Designing a minibinder for a Vagococcus DUF3343 domain-containing protein

This site asks a binder to cover greasy side chains while accommodating the charges right beside them. Along one target helix, methionine and leucine lie among glutamates and a lysine, with further nonpolar surface on the nearby strands. Burying the carbon is generally favorable, but a polar group that loses its water needs a new partner.

The target sequence, which may be one domain of the full protein, is: MDYLVAFNSTHQAMEVELWIKEAQLNARLIPTPESIAASCGLALKFNESSLASIVQHLRKNNQQVDMYQIVIDQQKLKTYVRCQMEGVLNE

The starting binder, 86 residues long, is: GLSLKEIAAAIMAYVRGYPAGKSILEKYKKEGIDEEKVKEESVKFLKKALKSYSEKEKEELLEKFKKFFDEYLGGGFEEFLKKILN

Predicted complex (target, then binder):
């Protein structure tokens, strides 16, 4: 399962990207997909293996972001389904 | 007013080749931001990148920062880099 986090500021996105590199997590910054309304145009794409670490980091730092699941339909089109950080991890 | 942190992050994003910094950098050009304060804030990102990126990514980053300095800040990247590495 792949996920996407859309950032609210360029500063937020670049701070997280540097942390991703430092922590050696499997995640990438990409331009925000056009179907997502985003304030800064940067998003972090990652999969289930990095999910817990990334969500814990974002929550510890009180980061306000929009989170999505990436869903591929029968026609191989990507859809981004809004989800809650708290809902993807048991607390 | 743009914050110094957003300007420094926009420079980093632009240097990394992301299009998302452009509107912030266009405002920087129009508003006449203090170059020395922007350089100071950018040091934080540059130092972290130099410690965290692969050698290939570091070489690419430094080359693009030099080009940014030449185009927008009047050059002097090598002397700036010496100061932040000492």
């Amino acid at each position: 399962m792949d996920y996407l986090v859309a950032f609210n500021s360029t500063h937020q996105a670049m701070e997280v990207e540097l942390w991703i590199k430092e922590a050696q997590l499997n995640a990438r910054l990409i331009p925000t997909p056009e179907s997502i309304a985003a304030s800064c145009g940067l998003a972090l794409k990652f999969n289930e293996s990095s999910l817990a670490s990334i969500v814990q980091h974002l929550r510890k730092n009180n980061q306000q972001v929009d989170m999505y699941q990436i869903v591929i339909d029968q026609q191989k089109l990507k859809t981004y389904v809004r989800c809650q950080m708290e809902g993807v991890l048991n607390e | 007013g743009l914050s110094l942190k957003e300007i420094a992050a926009a420079i980093m994003a632009y240097v990394r080749g992301y299009p998302a910094g452009k509107s912030i950098l266009e405002k920087y050009k129009k508003e006449g931001i203090d170059e020395e304060k922007v350089k100071e804030e950018s040091v934080k990102f540059l130092k972290k990148a130099l410690k965290s990126y692969s050698e290939k990514e570091k070489e690419e980053l430094l080359e693009k920062f030099k080009k940014f300095f030449d185009e927008y800040l009047g050059g002097g990247f090598e002397e700036f880099l010496k100061k932040i590495l000492n």

All structures and outcomes here come from computational prediction, with nothing measured in an assay.

In the starting model, binder helix 1 lies against target S9, T10, H11 and M14, and its R16 pairs with target E17. Binder Y18 and A20 reach the patch formed by target L29, G41 and L42. Binder helix 3 and the residues after it follow the target helix past E15, L18 and K21. Each design below makes one change to the running best, initially this starting binder, and is compared with it.

The first design, R16→Y in binder helix 1, ranks worse. The arginine forms a salt bridge with target E17, although it also sits near the like charge of target K21. With tyrosine, the complex has no reliable predicted arrangement. Losing the charge pair probably costs more than relieving the repulsion gains, and arginine stays.

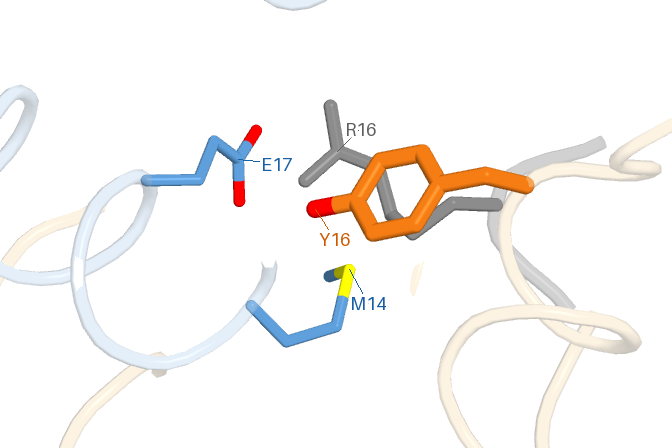
R16→Y, laid onto the earlier design's pose near target M14 and E17, with the old side chain in gray, the new one in orange and target residues in blue. The close-ups each come from a single predicted structure, whose polar contacts are dashed; some don't hold up in repeat predictions, and the text doesn't count them.

S52→F, in binder helix 3, is expected to enhance affinity. Serine touches only target K21, whereas phenylalanine lies against both K21 and E22. These charged residues have carbon stems that can plausibly shelter a ring while their tips stay in water. Nearby, binder A49 gains contact with target L18, F45 leaves target H11, and Y53 loses both its hydrogen bond to target E17 and its contact with L18. The gain may therefore involve more than the ring itself. This design becomes the running best.

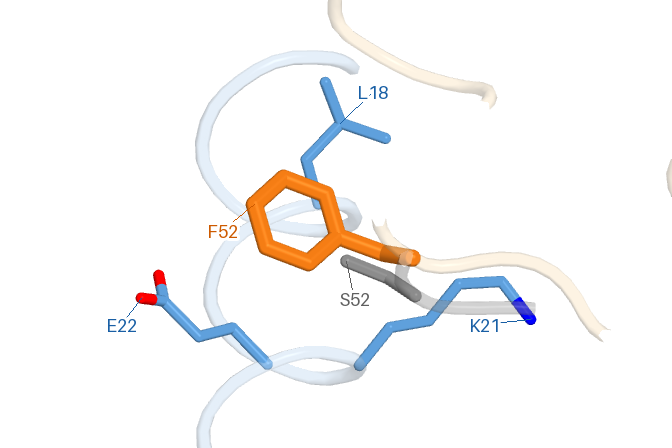
S52→F beside target L18, K21 and E22.

With M12→F in binder helix 1, the ranking is about the same. Methionine rests on target M14, and phenylalanine keeps that contact while extending to target L18. Either nonpolar side chain seems to serve, and the added reach brings no evident benefit, so methionine is retained.

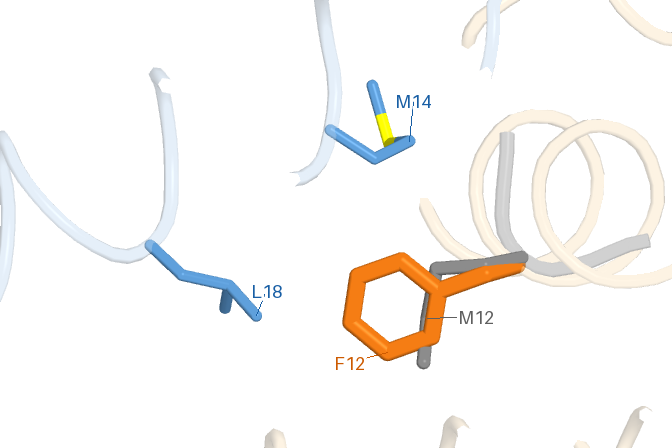
M12→F with target M14 and L18.

F52→Y leaves predicted affinity essentially unchanged. Tyrosine covers target K21 and E22 just as phenylalanine does, and its hydroxyl picks up no hydrogen bond to the target. The extra polar group appears to be tolerated without being useful. The running best keeps F52.

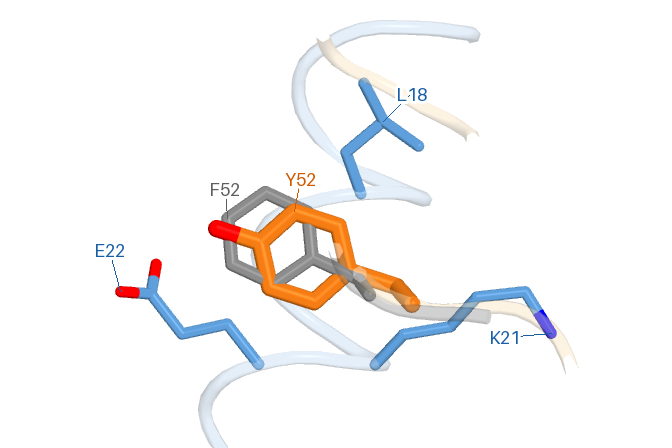
F52→Y alongside target L18, K21 and E22.

Making E6→R in binder helix 1 is expected to reduce affinity sharply. The glutamate fits against target T10 and H11 and hydrogen-bonds to their backbone. These residues begin a helix, where exposed amide NH groups and a partial positive charge suit a carboxylate. Arginine offers hydrogen-bond donors and the opposite charge, a likely reason that the model can no longer place the binder with confidence. The change is dropped.

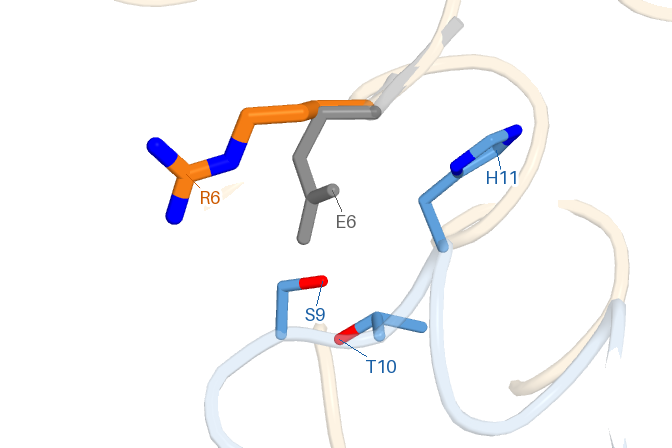
E6→R near target S9, T10 and H11.

E57→Y, in binder helix 4, ranks level with the running best. Although E57 pairs with target K21 in the starting model, it has no persistent target contact in the running best, and tyrosine finds none either. Elsewhere, binder Y18 gains contact with target P31, to no apparent advantage. Position 57 seems peripheral in this pose and remains glutamate.

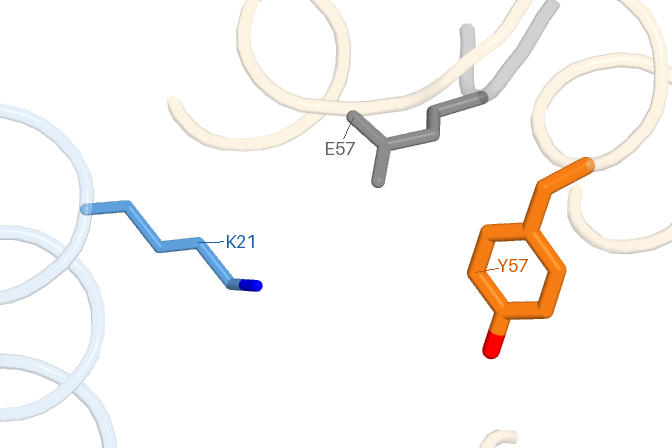
E57→Y shown with target K21.

The design carrying R16→H ranks far worse. Arginine's salt bridge to target E17 gives way to an uncertain binding pose. Histidine is shorter and mostly uncharged at neutral pH, so it is a poor substitute in that pair. Together with the tyrosine result, this suggests that the position needs reach and positive charge, even with target K21 nearby. R16 is kept.

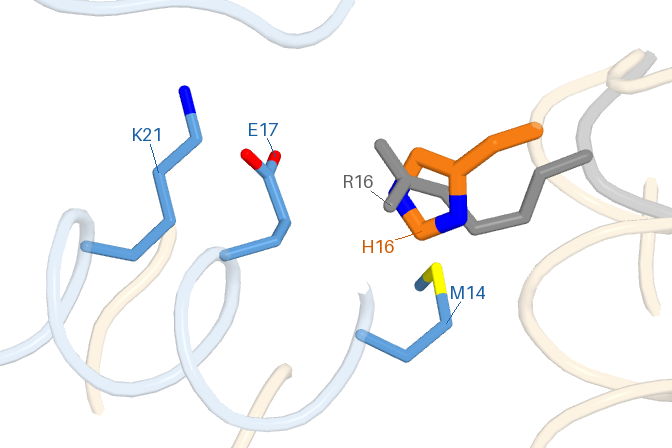
R16→H among target M14, E17 and K21.

For A10→V in binder helix 1, a large reduction in affinity is predicted. Alanine only grazes target T10, yet the valine variant has no dependable pose. So light a contact does little to explain the result. Valine branches right next to the backbone, which may crowd the close approach to the target or unsettle the binder's helix. It is not carried forward.

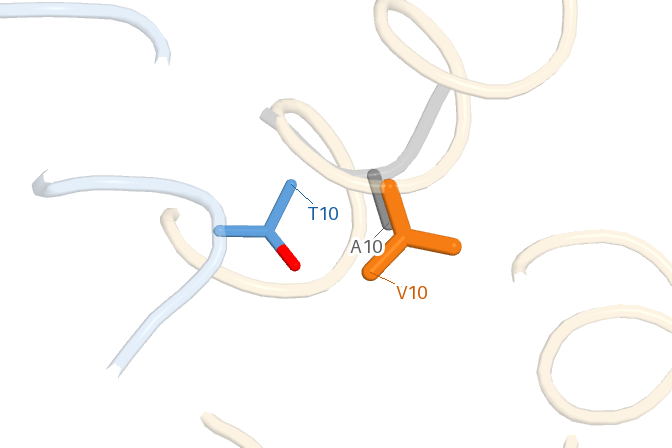
A10→V next to target T10.

E6→H ranks worse than the running best. The glutamate's hydrogen bonds to the backbone of target T10 and H11 have no clear replacement, since the prediction does not settle on a pose. Histidine can accept a hydrogen bond, but it probably lacks the charge and geometry to cap this helix end. Glutamate stays.

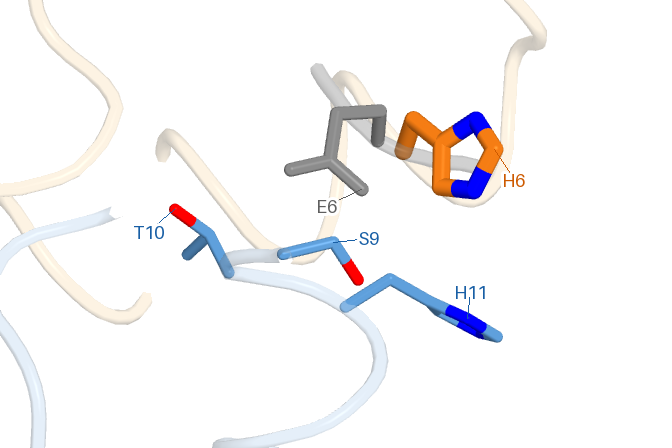
E6→H with target S9, T10 and H11.

Changing A10→R is expected to enhance affinity. Where alanine skims target T10, arginine makes real contact with it, though it forms no salt bridge with the target. Binder F45 loses a contact with target E15, and A49 loses one with target L18. Unlike valine, arginine is slim near the backbone, flexible and comfortable in a helix, so it may lie along the threonine and send its charge toward water. On that reading, shape matters more here than overall size. This design is the new running best.

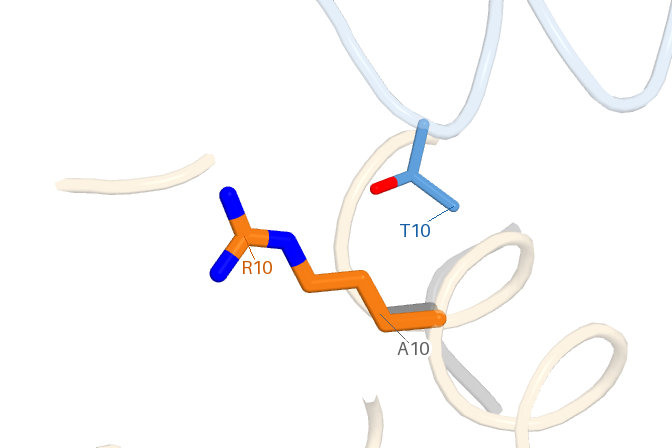
A10→R beside target T10.

F52→A makes little difference to the ranking. The ring now spans target L18, K21 and E22, while alanine touches only E22. However, binder Y53 returns to target L18, and binder Y18 trades a hydrogen bond to the backbone of target L29 for one to target E17. These adjustments may compensate for the missing ring, which is evidently dispensable in this setting. Alanine also favors helices more than the original serine does. With no gain from the change, F52 remains.

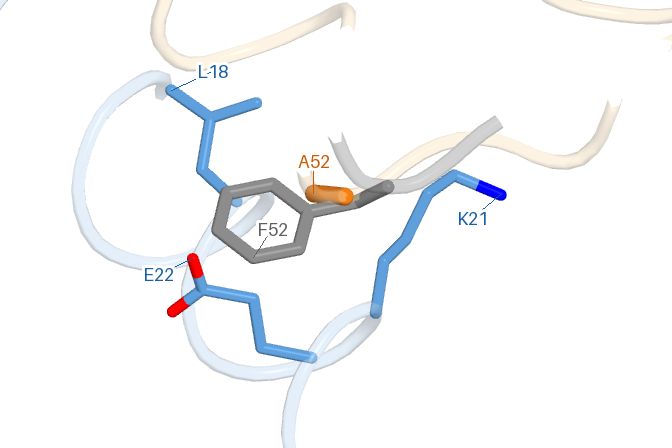
F52→A facing target L18, K21 and E22.

Affinity is expected to fall with E6→N. In the running best, glutamate hydrogen-bonds to target T10 itself as well as to the backbone of T10 and H11. The shorter, neutral asparagine loses these bonds and only brushes target S9 and H11. Binder Y18 gains contact with target M14, and A49 with target L18, but that does not make up the difference. Polarity alone appears insufficient at position 6, and the change is set aside.

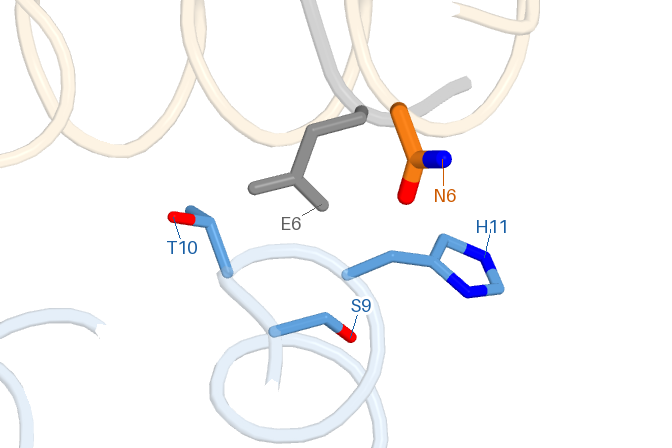
E6→N near target S9, T10 and H11.

A9→Q, in binder helix 1, ranks far worse. The alanine methyl nestles among target T10, H11 and M14, and with glutamine the binder's placement becomes uncertain. There is probably too little room for a longer side chain, particularly one whose amide would need partners if buried. Alanine is retained.

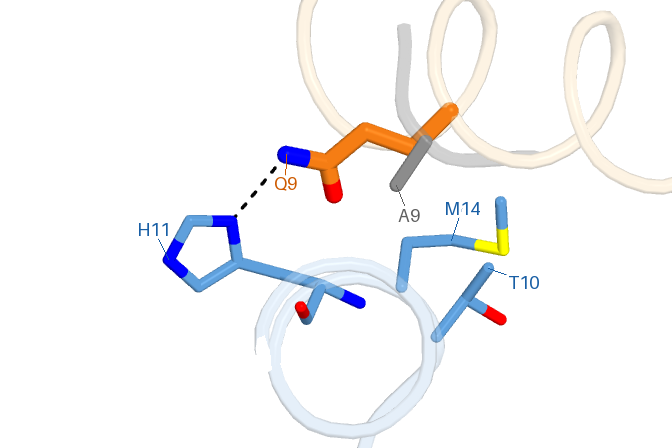
A9→Q among target T10, H11 and M14.

A design with E6→Y is expected to reduce affinity greatly. It removes the carboxylate bonded to target T10 and the T10 and H11 backbone, and no convincing pose emerges. A neutral hydroxyl on a bulky, rigid ring is unlikely to reproduce that arrangement. The running best is unchanged.

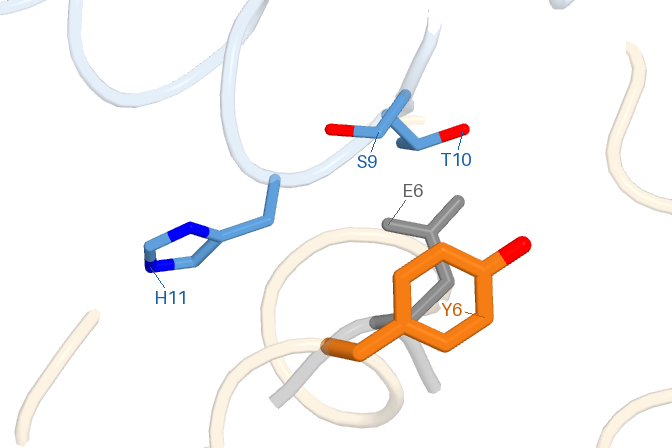
E6→Y shown with target S9, T10 and H11.

E6→L ranks far below the running best. Leucine is roughly glutamate's size but cannot accept the hydrogen bonds from target T10 and H11, and the model gives no trustworthy complex. Covering those backbone groups with hydrocarbon would presumably leave them without partners, so E6 is kept.

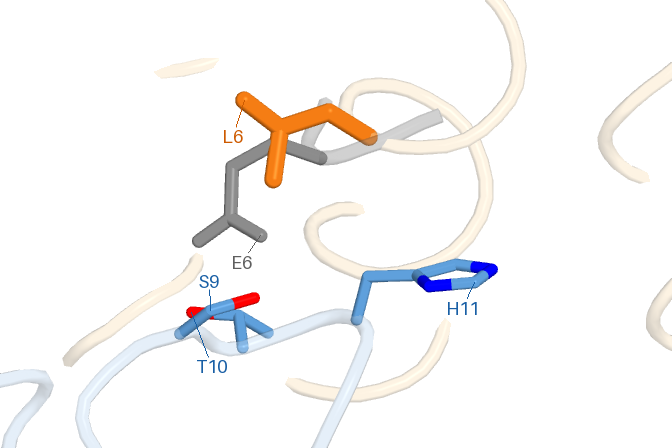
E6→L beside target S9, T10 and H11.

Y53→Q, in the binder loop after helix 3, has no appreciable effect on predicted affinity. Tyrosine leans on target K21, which glutamine scarcely reaches. Meanwhile, binder Y18 gains contact with target M14 and loses its hydrogen bond to the backbone of target L29. The ring at 53 seems to contribute little at this edge of the site, but replacing it gains nothing, and tyrosine stays.

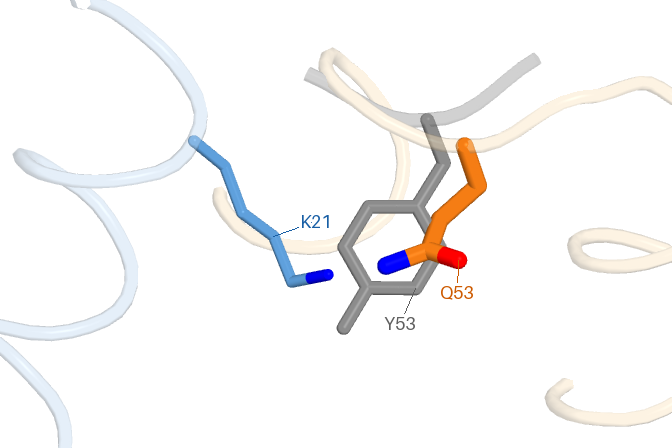
Y53→Q with target K21.

With E6→K, the design ranks far worse. Glutamate's bonds to target T10 and H11 give way to a complex that cannot be modelled with confidence. Like arginine, lysine would bring a positive donor to a helix end that appears to want a negative acceptor. It is not adopted.

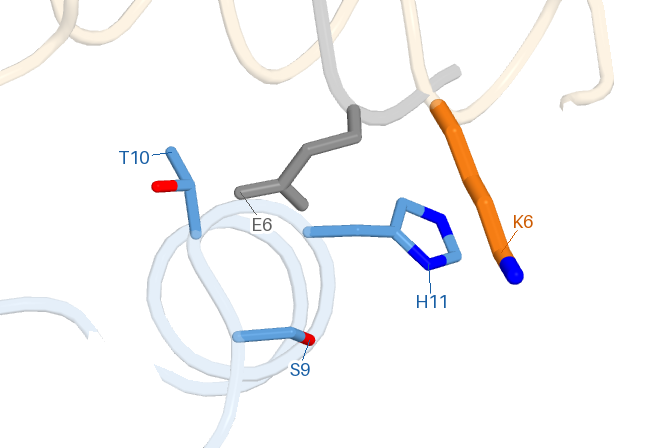
E6→K near target S9, T10 and H11.

A49→Y, in binder helix 3, is expected to enhance affinity by a large margin. Alanine makes only glancing contact with target L18. Tyrosine lies against target E17, L18 and K21, and hydrogen-bonds to both E17 and the backbone of target M14. It appears to fill unused space with matching chemistry, the ring covering carbon while the hydroxyl finds polar partners. Around it, binder R16, P19 and F45 gain contacts with target M14, P31 and H11 respectively, while binder A9 leaves target M14 and Y53 leaves target K21. This design becomes the running best.

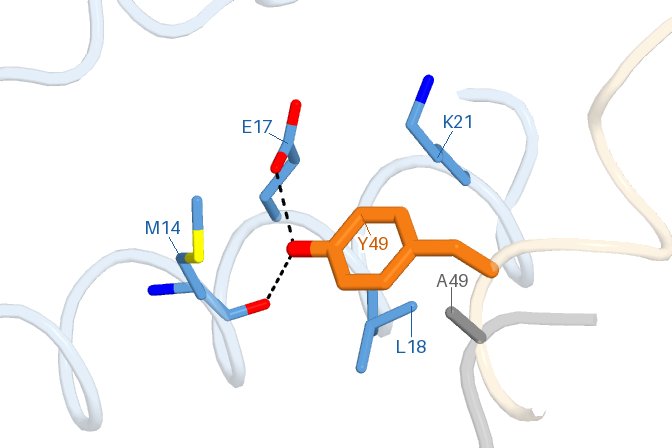
A49→Y among target M14, E17, L18 and K21.

F52→N ranks worse. Phenylalanine covers target L18, K21 and E22, but asparagine reaches only K21. Binder Y49 also loses its packing against target E17 and K21, and R16 loses contact with target M14, although Y53 regains target K21. The ring may help seat the neighboring Y49. Since alanine was tolerated before Y49 arrived, the cost could also reflect asparagine's polarity and weak preference for helices. F52 is kept.

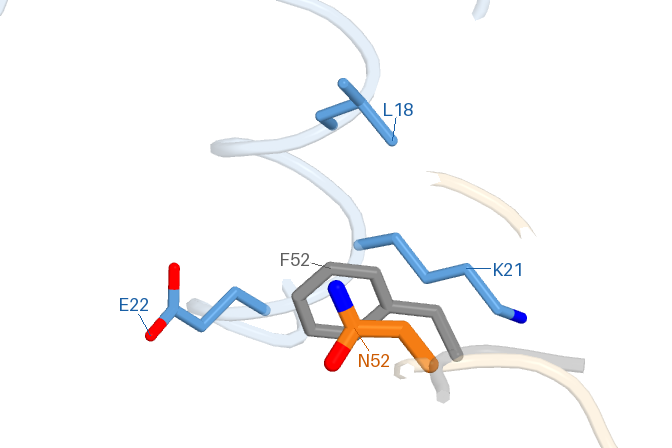
F52→N, with the old binder laid onto the new pose, beside target L18, K21 and E22.

The best design overall combines S52→F + A10→R + A49→Y. It ranks far better than the starting binder, and its interface is predicted with confidence.

Its sequence is: GLSLKEIAARIMAYVRGYPAGKSILEKYKKEGIDEEKVKEESVKFLKKYLKFYSEKEKEELLEKFKKFFDEYLGGGFEEFLKKILN

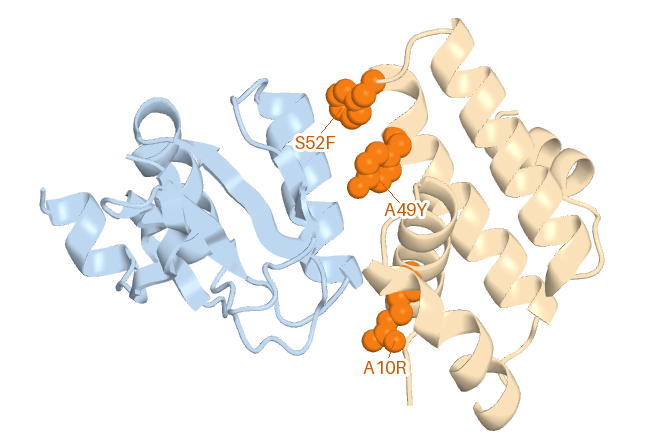
The whole final complex, with the target in pale blue, the binder in pale orange and the side chains that differ from the start as orange spheres.

For this target, the predictions favor a binder that satisfies the polar groups as it covers the nonpolar ones. In binder helix 1, that means glutamate at 6 for the backbone of target T10 and H11, a small alanine at 9, a long, flexible arginine at 10 along target T10, and arginine at 16 for target E17. Methionine or phenylalanine serves at 12 against target M14. In binder helix 3, tyrosine at 49 gives the largest predicted gain, covering target L18 while bonding to target E17 and the M14 backbone. Beside it, phenylalanine at 52 suits target L18 and the stems of K21 and E22, though tyrosine and alanine rank similarly in designs without Y49.

The modelled interface also includes binder Y18, P19 and A20 on the patch around target L29, P31, G41 and L42, binder K5 and F45 against target H11, and salt bridges from binder K48 and K51 to target E15 and E22. These positions are never varied, so their importance is untested. Binder positions 53 and 57 appear tolerant. The predictions argue against neutral or positive replacements for binder E6, rings in place of R16, a longer polar side chain at 9, branching close to the backbone at 10, and small polar residues such as serine or asparagine at 52.